Client: The target is an alpha-ribazole phosphatase family protein from Chromatiales, possibly a single domain of it: MRIATLMRHGATTQPGRYHGHSEVPLSGQGMEDMHAALSGPVFDRVISSPLQRCARFAEDYAHQHDIPITLDSDWIEISFGEWEGMSAHEIMDTSPKALKAFWRDPIHHPPPGGEPLADASKRIQKAWTRLPDVPRTLIVTHGGVMRLLFCRLMGLPLSDIWRVELNYVARMEFAIDETGERLRSFDSGRA

The starting design is a 63-residue minibinder: LEEFLKSLSPDLSFAEQAKKVVKYFIDNPGQNKDYTYKISLNEDGKIEVTITDKKTGKTYIYR

Folding the sequences together gives this model.
């Protein structure tokens, strides 16, 4: 049996905006909140999205605890395309029909130029199958990725992806064995 | 939420119960807009849901 702990990065310097593939720094408070959330036992491996809001914490944590770390681009956030850096309010002002279609049916109406959920699902599944054969792995990643994986593993419809509440520093933990994956805990994150 | 949690079958696994709790929050967005939540097992091996009010920080525990 293996345990995988997934953690969403903490607050960035530009909260409340769509950030997928674009870089935005992790805030000082976000960094502190992530460390505070993991004040318990040590992991055997750390895997992280290479985006700095994840990697900055993951490298610091792994170095502090002398844990091997891997950066894996299959754990990066879903691309929001032309909506990168924009708030929902800003998008509603300029493209209300597109935003409403995305909320209603995100499978068929991705952000313009964004990553289709089918493509994201394939890369995240590959990353999931590559989890190391060790007792405990920490995976530092993003809200879209964690939502997608949660829906897939728990059998929720992917149309619910953006309705799964995941705040900064959200965590979910799965037990993995020959029978499959079982949820061990779910924390919707920091308010 | 409390009445919903009491309606969960004790025959369900933790994962099955947790899925139903997450679905409850998805289906009742007005209730979870102002809250964060954590789903875990208590010392008796039963589901425990901790609700935190985003504004006040006040915590409510349901078992």
């Amino acid at each position: 049996m293996r345990i995988a702990t997934l953690m969403r990065h903490g607050a960035t310097t530009q909260p409340g905006r769509y950030h997928g593939h674009s870089e935005v720094p992790l805030s000082g408070q976000g960094m502190e909140d992530m460390h505070a959330a993991l004040s318990g036992p040590v992991f055997d491996r750390v895997i992280s999205s290479p985006l700095q809001r994840c990697a900055r914490f993951a490298e610091d944590y792994a170095h502090q605890h002398d844990i091997p770390i891997t950066l894996d681009s299959d754990w990066i956030e879903i691309s929001f395309g032309e909506w990168e850096g924009m708030s929902a309010h800003e998008i509603m002002d300029t493209s209300p029909k597109a935003l409403k279609a995305f909320w209603r049916d995100p499978i068929h109406h991705p952000p313009p130029g964004g990553e289709p959920l089918a493509d994201a699902s394939k890369r995240i599944q590959k990353a999931w199958t590559r989890l190391p054969d060790v007792p405990r792995t920490l995976i530092v990643t993003h809200g879209g990725v964690m939502r997608l994986l949660f829906c897939r593993l728990m059998g929720l419809p992917l149309s619910d992806i953006w309705r799964v509440e995941l705040n900064y520093v959200a965590r979910m933990e799965f037990a993995i064995d020959e029978t499959g994956e079982r949820l061990r805990s779910f924390d919707s994150g920091r308010a | 939420l409390e009445e919903f949690l009491k309606s969960l079958s004790p025959d369900l696994s933790f994962a099955e119960q947790a899925k139903k709790v997450v679905k409850y929050f998805i289906d009742n967005p007005g209730q979870n807009k102002d809250y964060t939540y954590k789903i875990s097992l208590n010392e008796d091996g039963k589901i425990e849901v901790t609700i935190t009010d985003k504004k006040t920080g006040k915590t409510y525990i349901y078992r």

Where do they meet?

Consultant: The binder's second helix lies against a target patch that includes Phe150, Met154, Leu156 and Asp160, while its first strand runs alongside the target strand spanning Leu183 to Asp187. Residues numbered 150 and above are always the target's. All structures and binding effects here are computed estimates, untested by experiment.

Client: Taking the starting design as the parent sequence, what does Gln31 to Asn do?

Consultant: Gln31, in the third helix, has no lasting target contact. The mutant is predicted to bind about as well, so the parent stays. Asn31 also makes none, which probably explains the indifference.

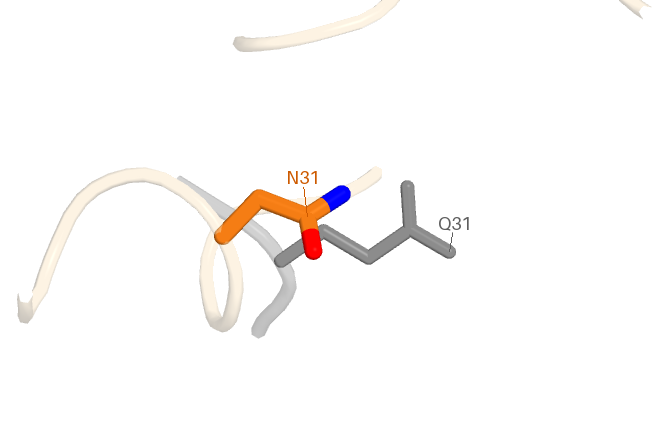
Gln31 to Asn, with no target residue near enough to draw; close-ups show the old side chain in gray, the new in orange and target residues in blue. In every panel, a dashed line is a polar contact in that particular model; a bond that most other predictions lack is treated as absent in the text.

Client: And Thr36 to His, in the first strand?

Consultant: Thr36 rests against the target's Ala191. By the model, this mutant is less likely to bind. His36 touches Gly189 and Arg190 instead, and the binder's Lys54 also loses Ala191, suggesting that the larger ring displaces the target's tail.

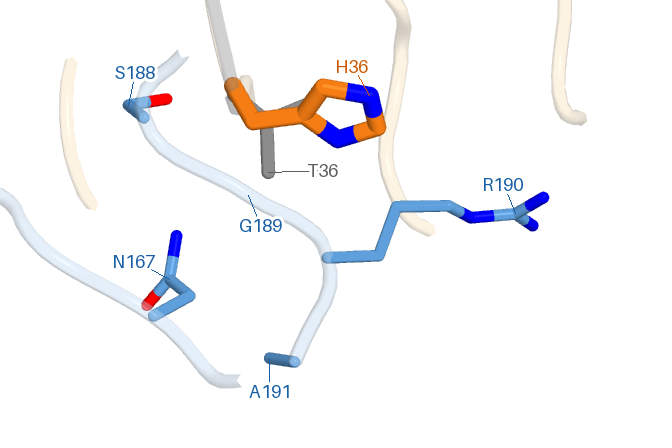
Thr36 to His, beside target Asn167 and Ser188 through Ala191.

Client: What about Val22 to Thr?

Consultant: Val22, in the second helix, meets the target's Phe150. Binding is predicted to be weaker. Threonine keeps the contact, but swaps a methyl for a hydroxyl, which is probably costly to bury against an aromatic ring.

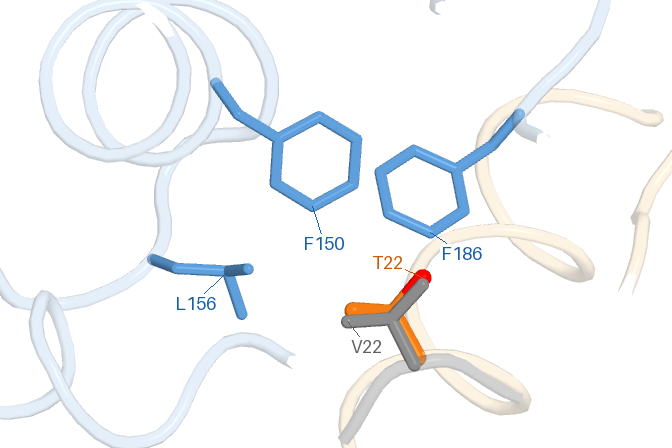
Val22 to Thr, with target Phe150, Leu156 and Phe186.

Client: One turn along, Ile26 to Phe?

Consultant: Ile26 nestles against the target's Asp160, Arg163 and Val164. The mutant is predicted to bind far worse. Phe26 keeps those neighbors and adds a backbone hydrogen bond to Arg163, while the binder's Lys23 loses its salt bridge to Asp160. The ring may be too bulky to let the helix seat properly.

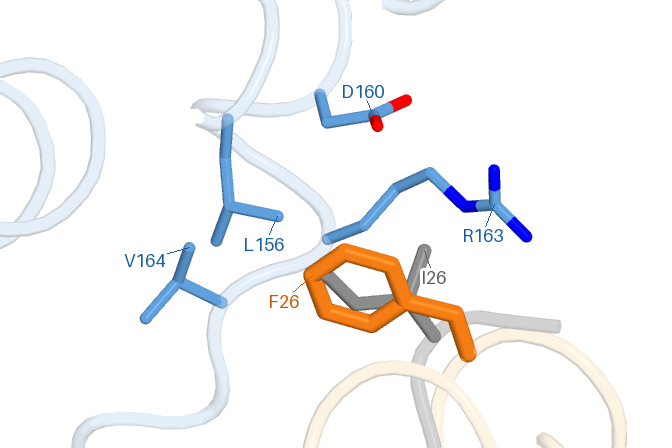
Ile26 to Phe, among target Leu156, Asp160, Arg163 and Val164.

Client: Suppose we combine Lys20 to Ala, Asn32 to Ala and Lys33 to Leu.

Consultant: Lys20 is in the second helix and the others in the third, none in steady contact with the target. This mutant is predicted to bind better and becomes the parent sequence. Ala32 just grazes the target's Glu165, and the Lys23 salt bridge disappears, so contacts don't explain the gain. Alanine and leucine may stabilize the helices, but no single substitution can be credited.

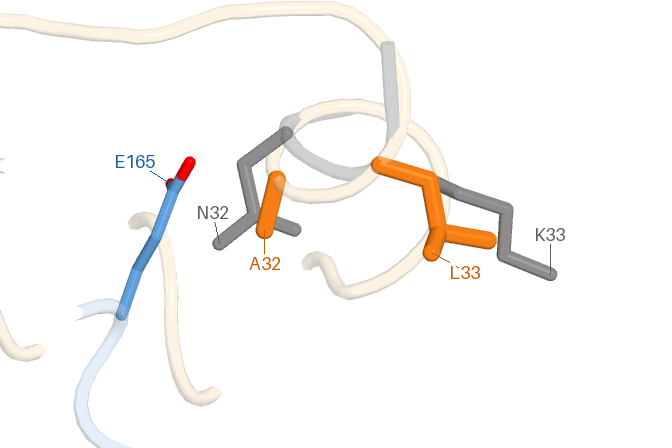
Asn32 to Ala and Lys33 to Leu, near target Glu165.

Client: How does Phe14 to Leu compare with that parent?

Consultant: Phe14, early in the second helix, covers the target's Leu183, Arg184 and Ser185. Predicted binding is essentially unchanged, and the parent stays. Leu14 still reaches the first two, so a smaller hydrophobic side chain seems sufficient.

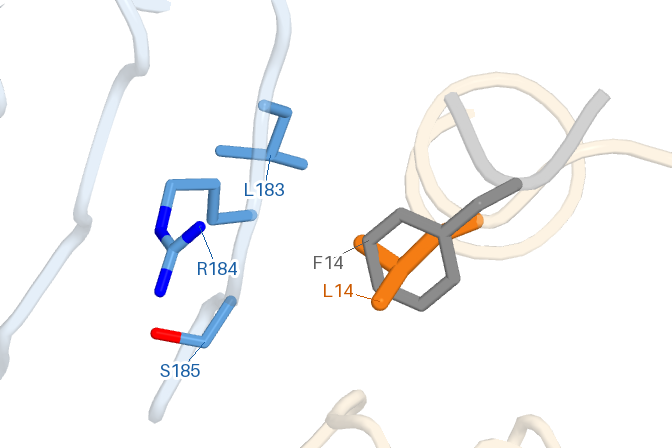
Phe14 to Leu, against target Leu183, Arg184 and Ser185.

Client: Leu41 to Arg?

Consultant: Leu41, in the first strand, only brushes the target's Arg184. The mutant is about as likely to bind, by the model, and isn't adopted. Arg41 finds no steady partner and presumably keeps its charge in solvent.

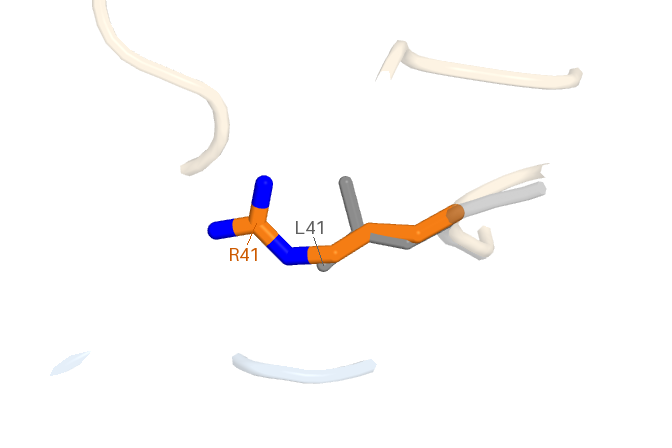
Leu41 to Arg, with no target residue close enough to show.

Client: In the same strand, what happens with Ile39 to Pro?

Consultant: Ile39 both lies against the target's Phe186 and hydrogen-bonds to it, backbone to backbone. The model makes this mutant far less likely to bind and cannot place it reliably. Proline lacks an amide hydrogen and distorts strands, so it probably breaks the pairing between the proteins.

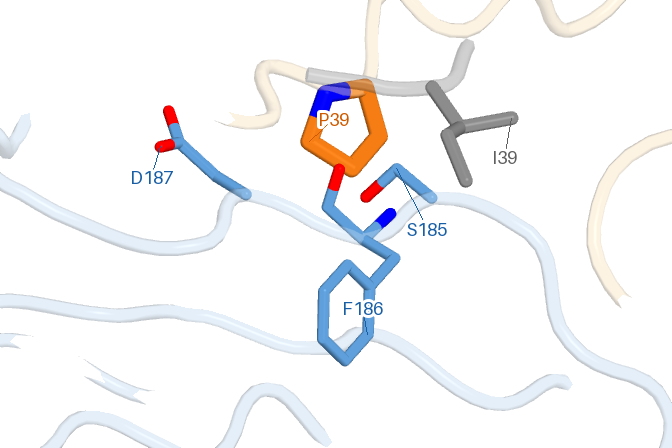
Ile39 to Pro, overlaid on the parent's pose, with target Ser185, Phe186 and Asp187.

Client: What of Phe14 to Pro, Ile26 to Leu and Ala32 to Leu together?

Consultant: Phe14 sits on the target's strand, Ile26 meets Asp160, Arg163 and Val164, and Ala32 skims Glu165. The combination is predicted to bind much worse, with no trustworthy bound arrangement. Proline could disturb the helix, or either leucine could fit poorly; the effects can't be separated.

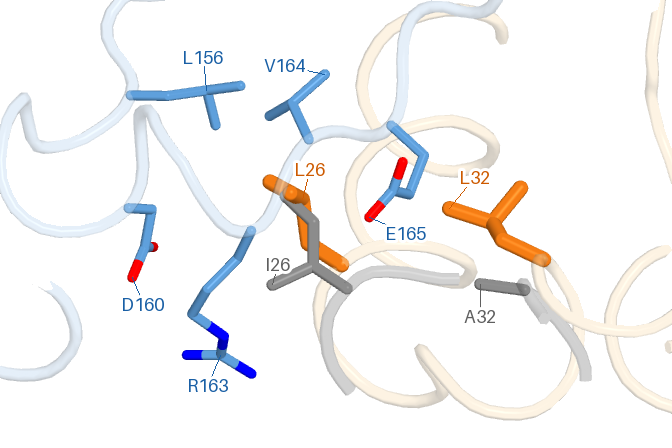
Ile26 to Leu and Ala32 to Leu, with target Leu156, Asp160, Arg163, Val164 and Glu165.

Client: And Lys54 to Asp?

Consultant: From a binder loop, Lys54 forms a salt bridge with the target's Glu165 and touches Ala191. Much weaker binding is predicted. Asp54 keeps Ala191 but loses the bridge, and likely repels the glutamate. The Lys23 bridge to Asp160 returns, evidently without compensating.

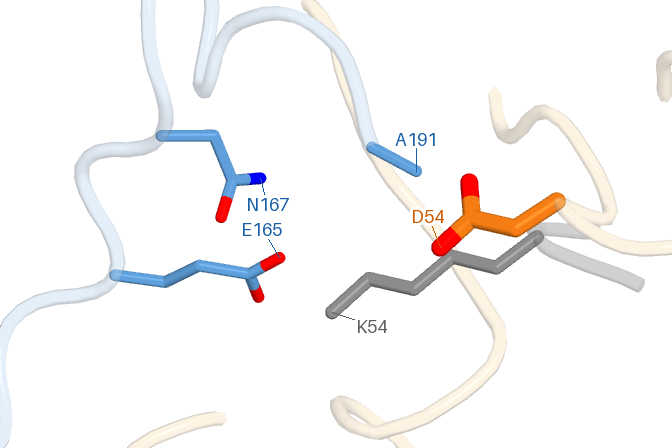
Lys54 to Asp, near target Glu165, Asn167 and Ala191.

Client: Take Tyr37 to Lys, Ile39 to Val and Lys54 to Val as one mutant.

Consultant: Tyr37, in the first strand, contacts the target's Glu165, Phe186 and Ser188, and pairs with the Ser188 backbone. Ile39 pairs with Phe186, and Lys54 bridges to Glu165. This mutant is much less likely to bind, by the model, and its position on the target is uncertain. It loses an aromatic ring, some hydrophobic bulk and the loop's positive charge, any of which could matter.

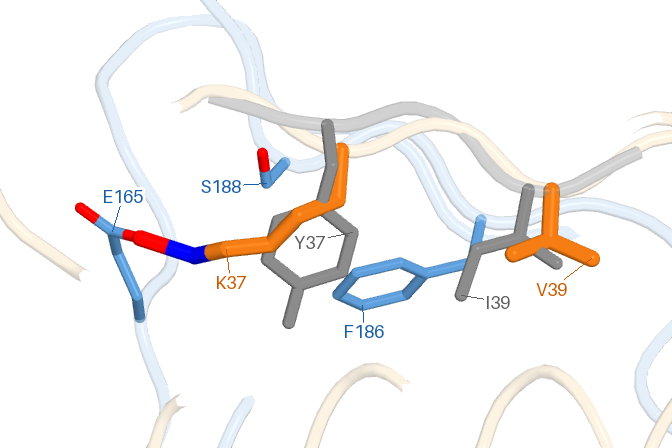
Tyr37 to Lys and Ile39 to Val, with target Glu165, Phe186 and Ser188.

Client: How about Lys19 to Gln, Ala32 to Ile and Lys54 to Pro?

Consultant: Lys19, in the second helix, lies along the target's Met154 and Leu156 and hydrogen-bonds to the Met154 backbone. Ala32 grazes Glu165, the salt-bridge partner of Lys54. The mutant is predicted to bind far more weakly. Gln19 preserves the lysine's contacts, but Ile32 and Pro54 both lose Glu165, and Val22 loses a contact it has with Phe186 in this parent. The missing bridge is a plausible cause, though it isn't isolated here.

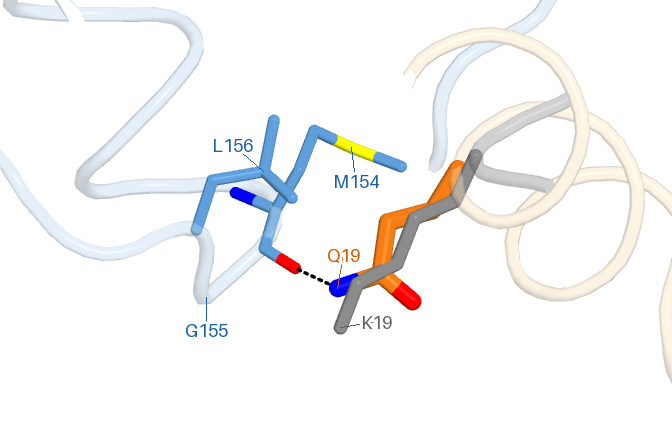
Lys19 to Gln, beside target Met154, Gly155 and Leu156.

Client: What does Thr59 to Val do?

Consultant: Thr59, in the third strand, doesn't engage the target. Predicted binding stays about level, and the parent is kept. Valine has a similar shape and likewise finds no partner.

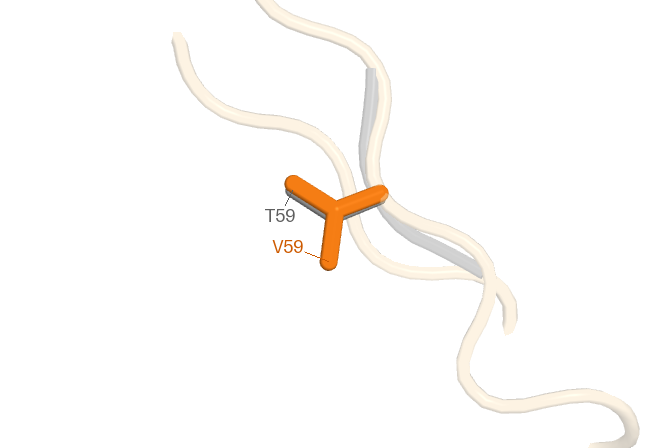
Thr59 to Val, with no target residue within drawing range.

Client: Now Val22 to Ser, Tyr35 to His and Thr36 to Ser?

Consultant: Val22 touches the target's Phe150 and Phe186. In the first strand, Tyr35 brushes Glu165 and Thr36 rests on Ala191. Together, the substitutions are predicted to bind far worse. Ser22 retains only Phe150, His35 still brushes Glu165, Ser36 makes only glancing contacts, and Ile39 stops packing against Phe186. A weakened hydrophobic center would agree with the Thr22 result, although the other substitutions may contribute.

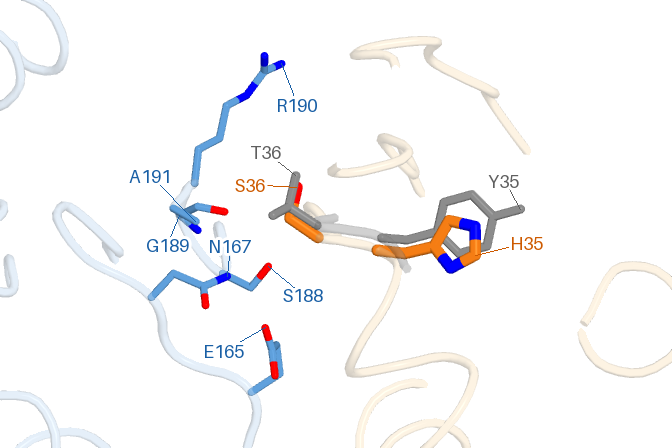
Thr36 to Ser and Tyr35 to His, with target Glu165, Asn167 and Ser188 through Ala191.

Client: Back in the third helix, Gln31 to Phe?

Consultant: Gln31 still has no steady target partner. By the model, the mutant is neither more nor less likely to bind, so the parent stands. Phe31 makes no lasting contact either, and although Val22 loses Phe186, the position seems tolerant.

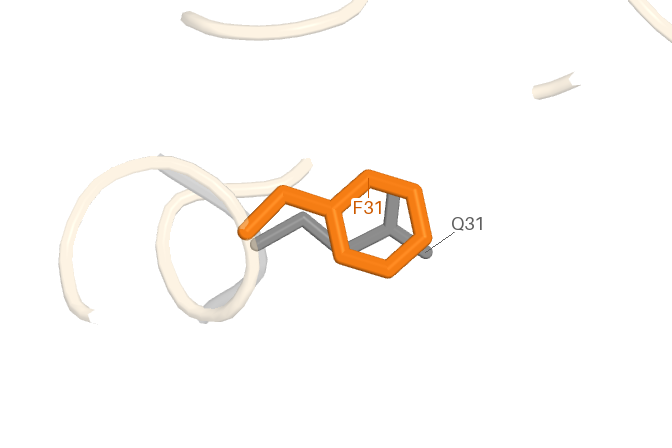
Gln31 to Phe, with no target residue nearby to draw.

Client: What about Lys19 to Arg?

Consultant: Lys19 has its hydrogen bond to the target's Met154 backbone and lies against Met154 and Leu156. The mutant is predicted to bind worse. Arg19 keeps all that and adds a hydrogen bond to the Gly155 backbone, while Lys23 regains Asp160. The contacts don't account for the loss.

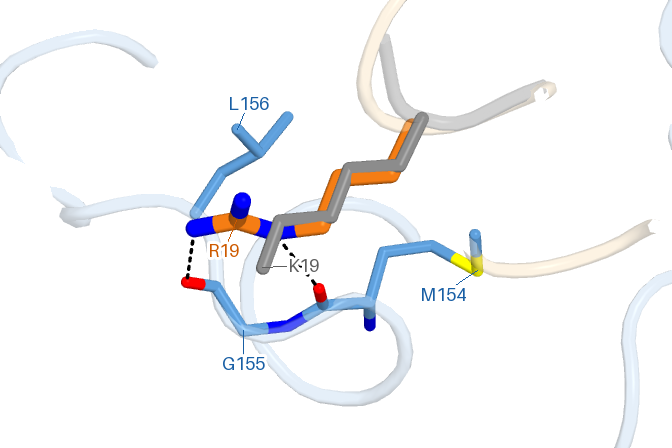
Lys19 to Arg, with target Met154, Gly155 and Leu156.

Client: And Lys23 to Leu, Tyr35 to Trp and Lys54 to Arg?

Consultant: Here Lys23 leans on the target's Leu156, Tyr35 skims Glu165, and Lys54 holds Glu165 and Ala191. The model rates this mutant far less likely to bind. Leu23 keeps Leu156, and Arg54 keeps both partners while adding a hydrogen bond to Asn167. However, Trp35 has no steady contact, Val22 loses Phe186 and Ile26 loses Asp160. The helix may have shifted, but which substitution is responsible is unclear.

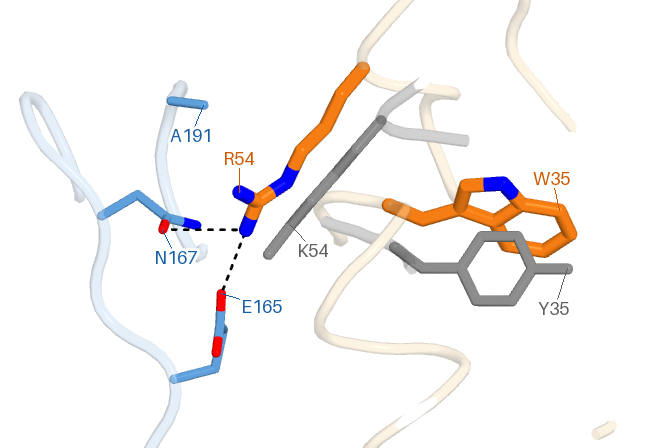
Lys54 to Arg and Tyr35 to Trp, near target Glu165, Asn167 and Ala191.

Client: What happens with Ser9 to Asp?

Consultant: Ser9 sits in a binder loop without a steady target contact. The mutant is predicted to bind more tightly and becomes the parent sequence. Asp9 has no target partner either, so any benefit is presumably indirect, perhaps through loop shape or overall charge.

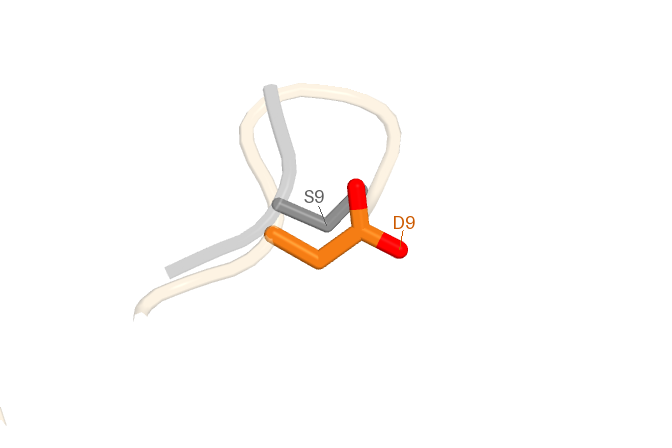
Ser9 to Asp, with no target residue close enough to appear.

Client: Which design comes out best overall?

Consultant: That last mutant, which carries Ser9 to Asp, Lys20 to Ala, Asn32 to Ala and Lys33 to Leu. It is predicted to bind better than the starting design, with a confidently modeled interface. Its sequence is: LEEFLKSLDPDLSFAEQAKAVVKYFIDNPGQALDYTYKISLNEDGKIEVTITDKKTGKTYIYR

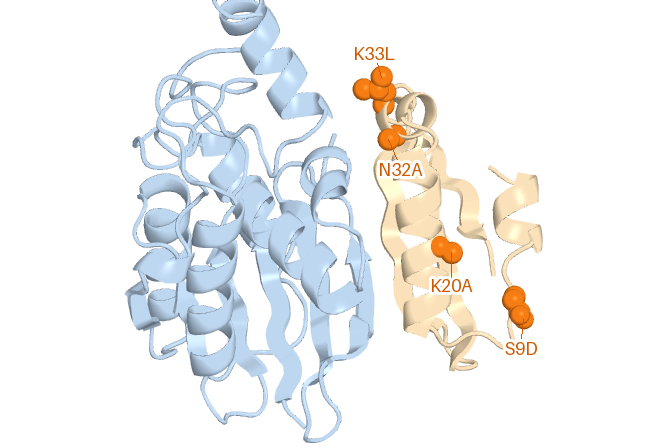
The final complex, with the target in pale blue, the binder in pale orange and side chains that differ from the start as orange spheres.

Client: So what does this target want from a binder?

Consultant: The predictions favor a strand that pairs with the target's backbone at Phe186 and Ser188, as the binder's Ile39 and Tyr37 do, with their side chains against Phe186. Thr36 is preferred over histidine beside Ala191. On the helix, they favor nonpolar Val22 against Phe150, aliphatic Ile26 by Val164, and lysine over arginine at 19, by the Met154 backbone. Either phenylalanine or leucine serves at 14, over Leu183. In the loop, they favor Lys54 opposite Glu165, whereas the Lys23 bridge to Asp160 appears dispensable.

They argue against proline in the paired strand, a hydroxyl at 22, an aromatic ring at 26 and a negative charge at 54. Added hydrogen bonds alone don't ensure better predicted binding. Both gains come from positions with little or no target contact, so the predictions favor preserving the interface residues and refining the binder around them.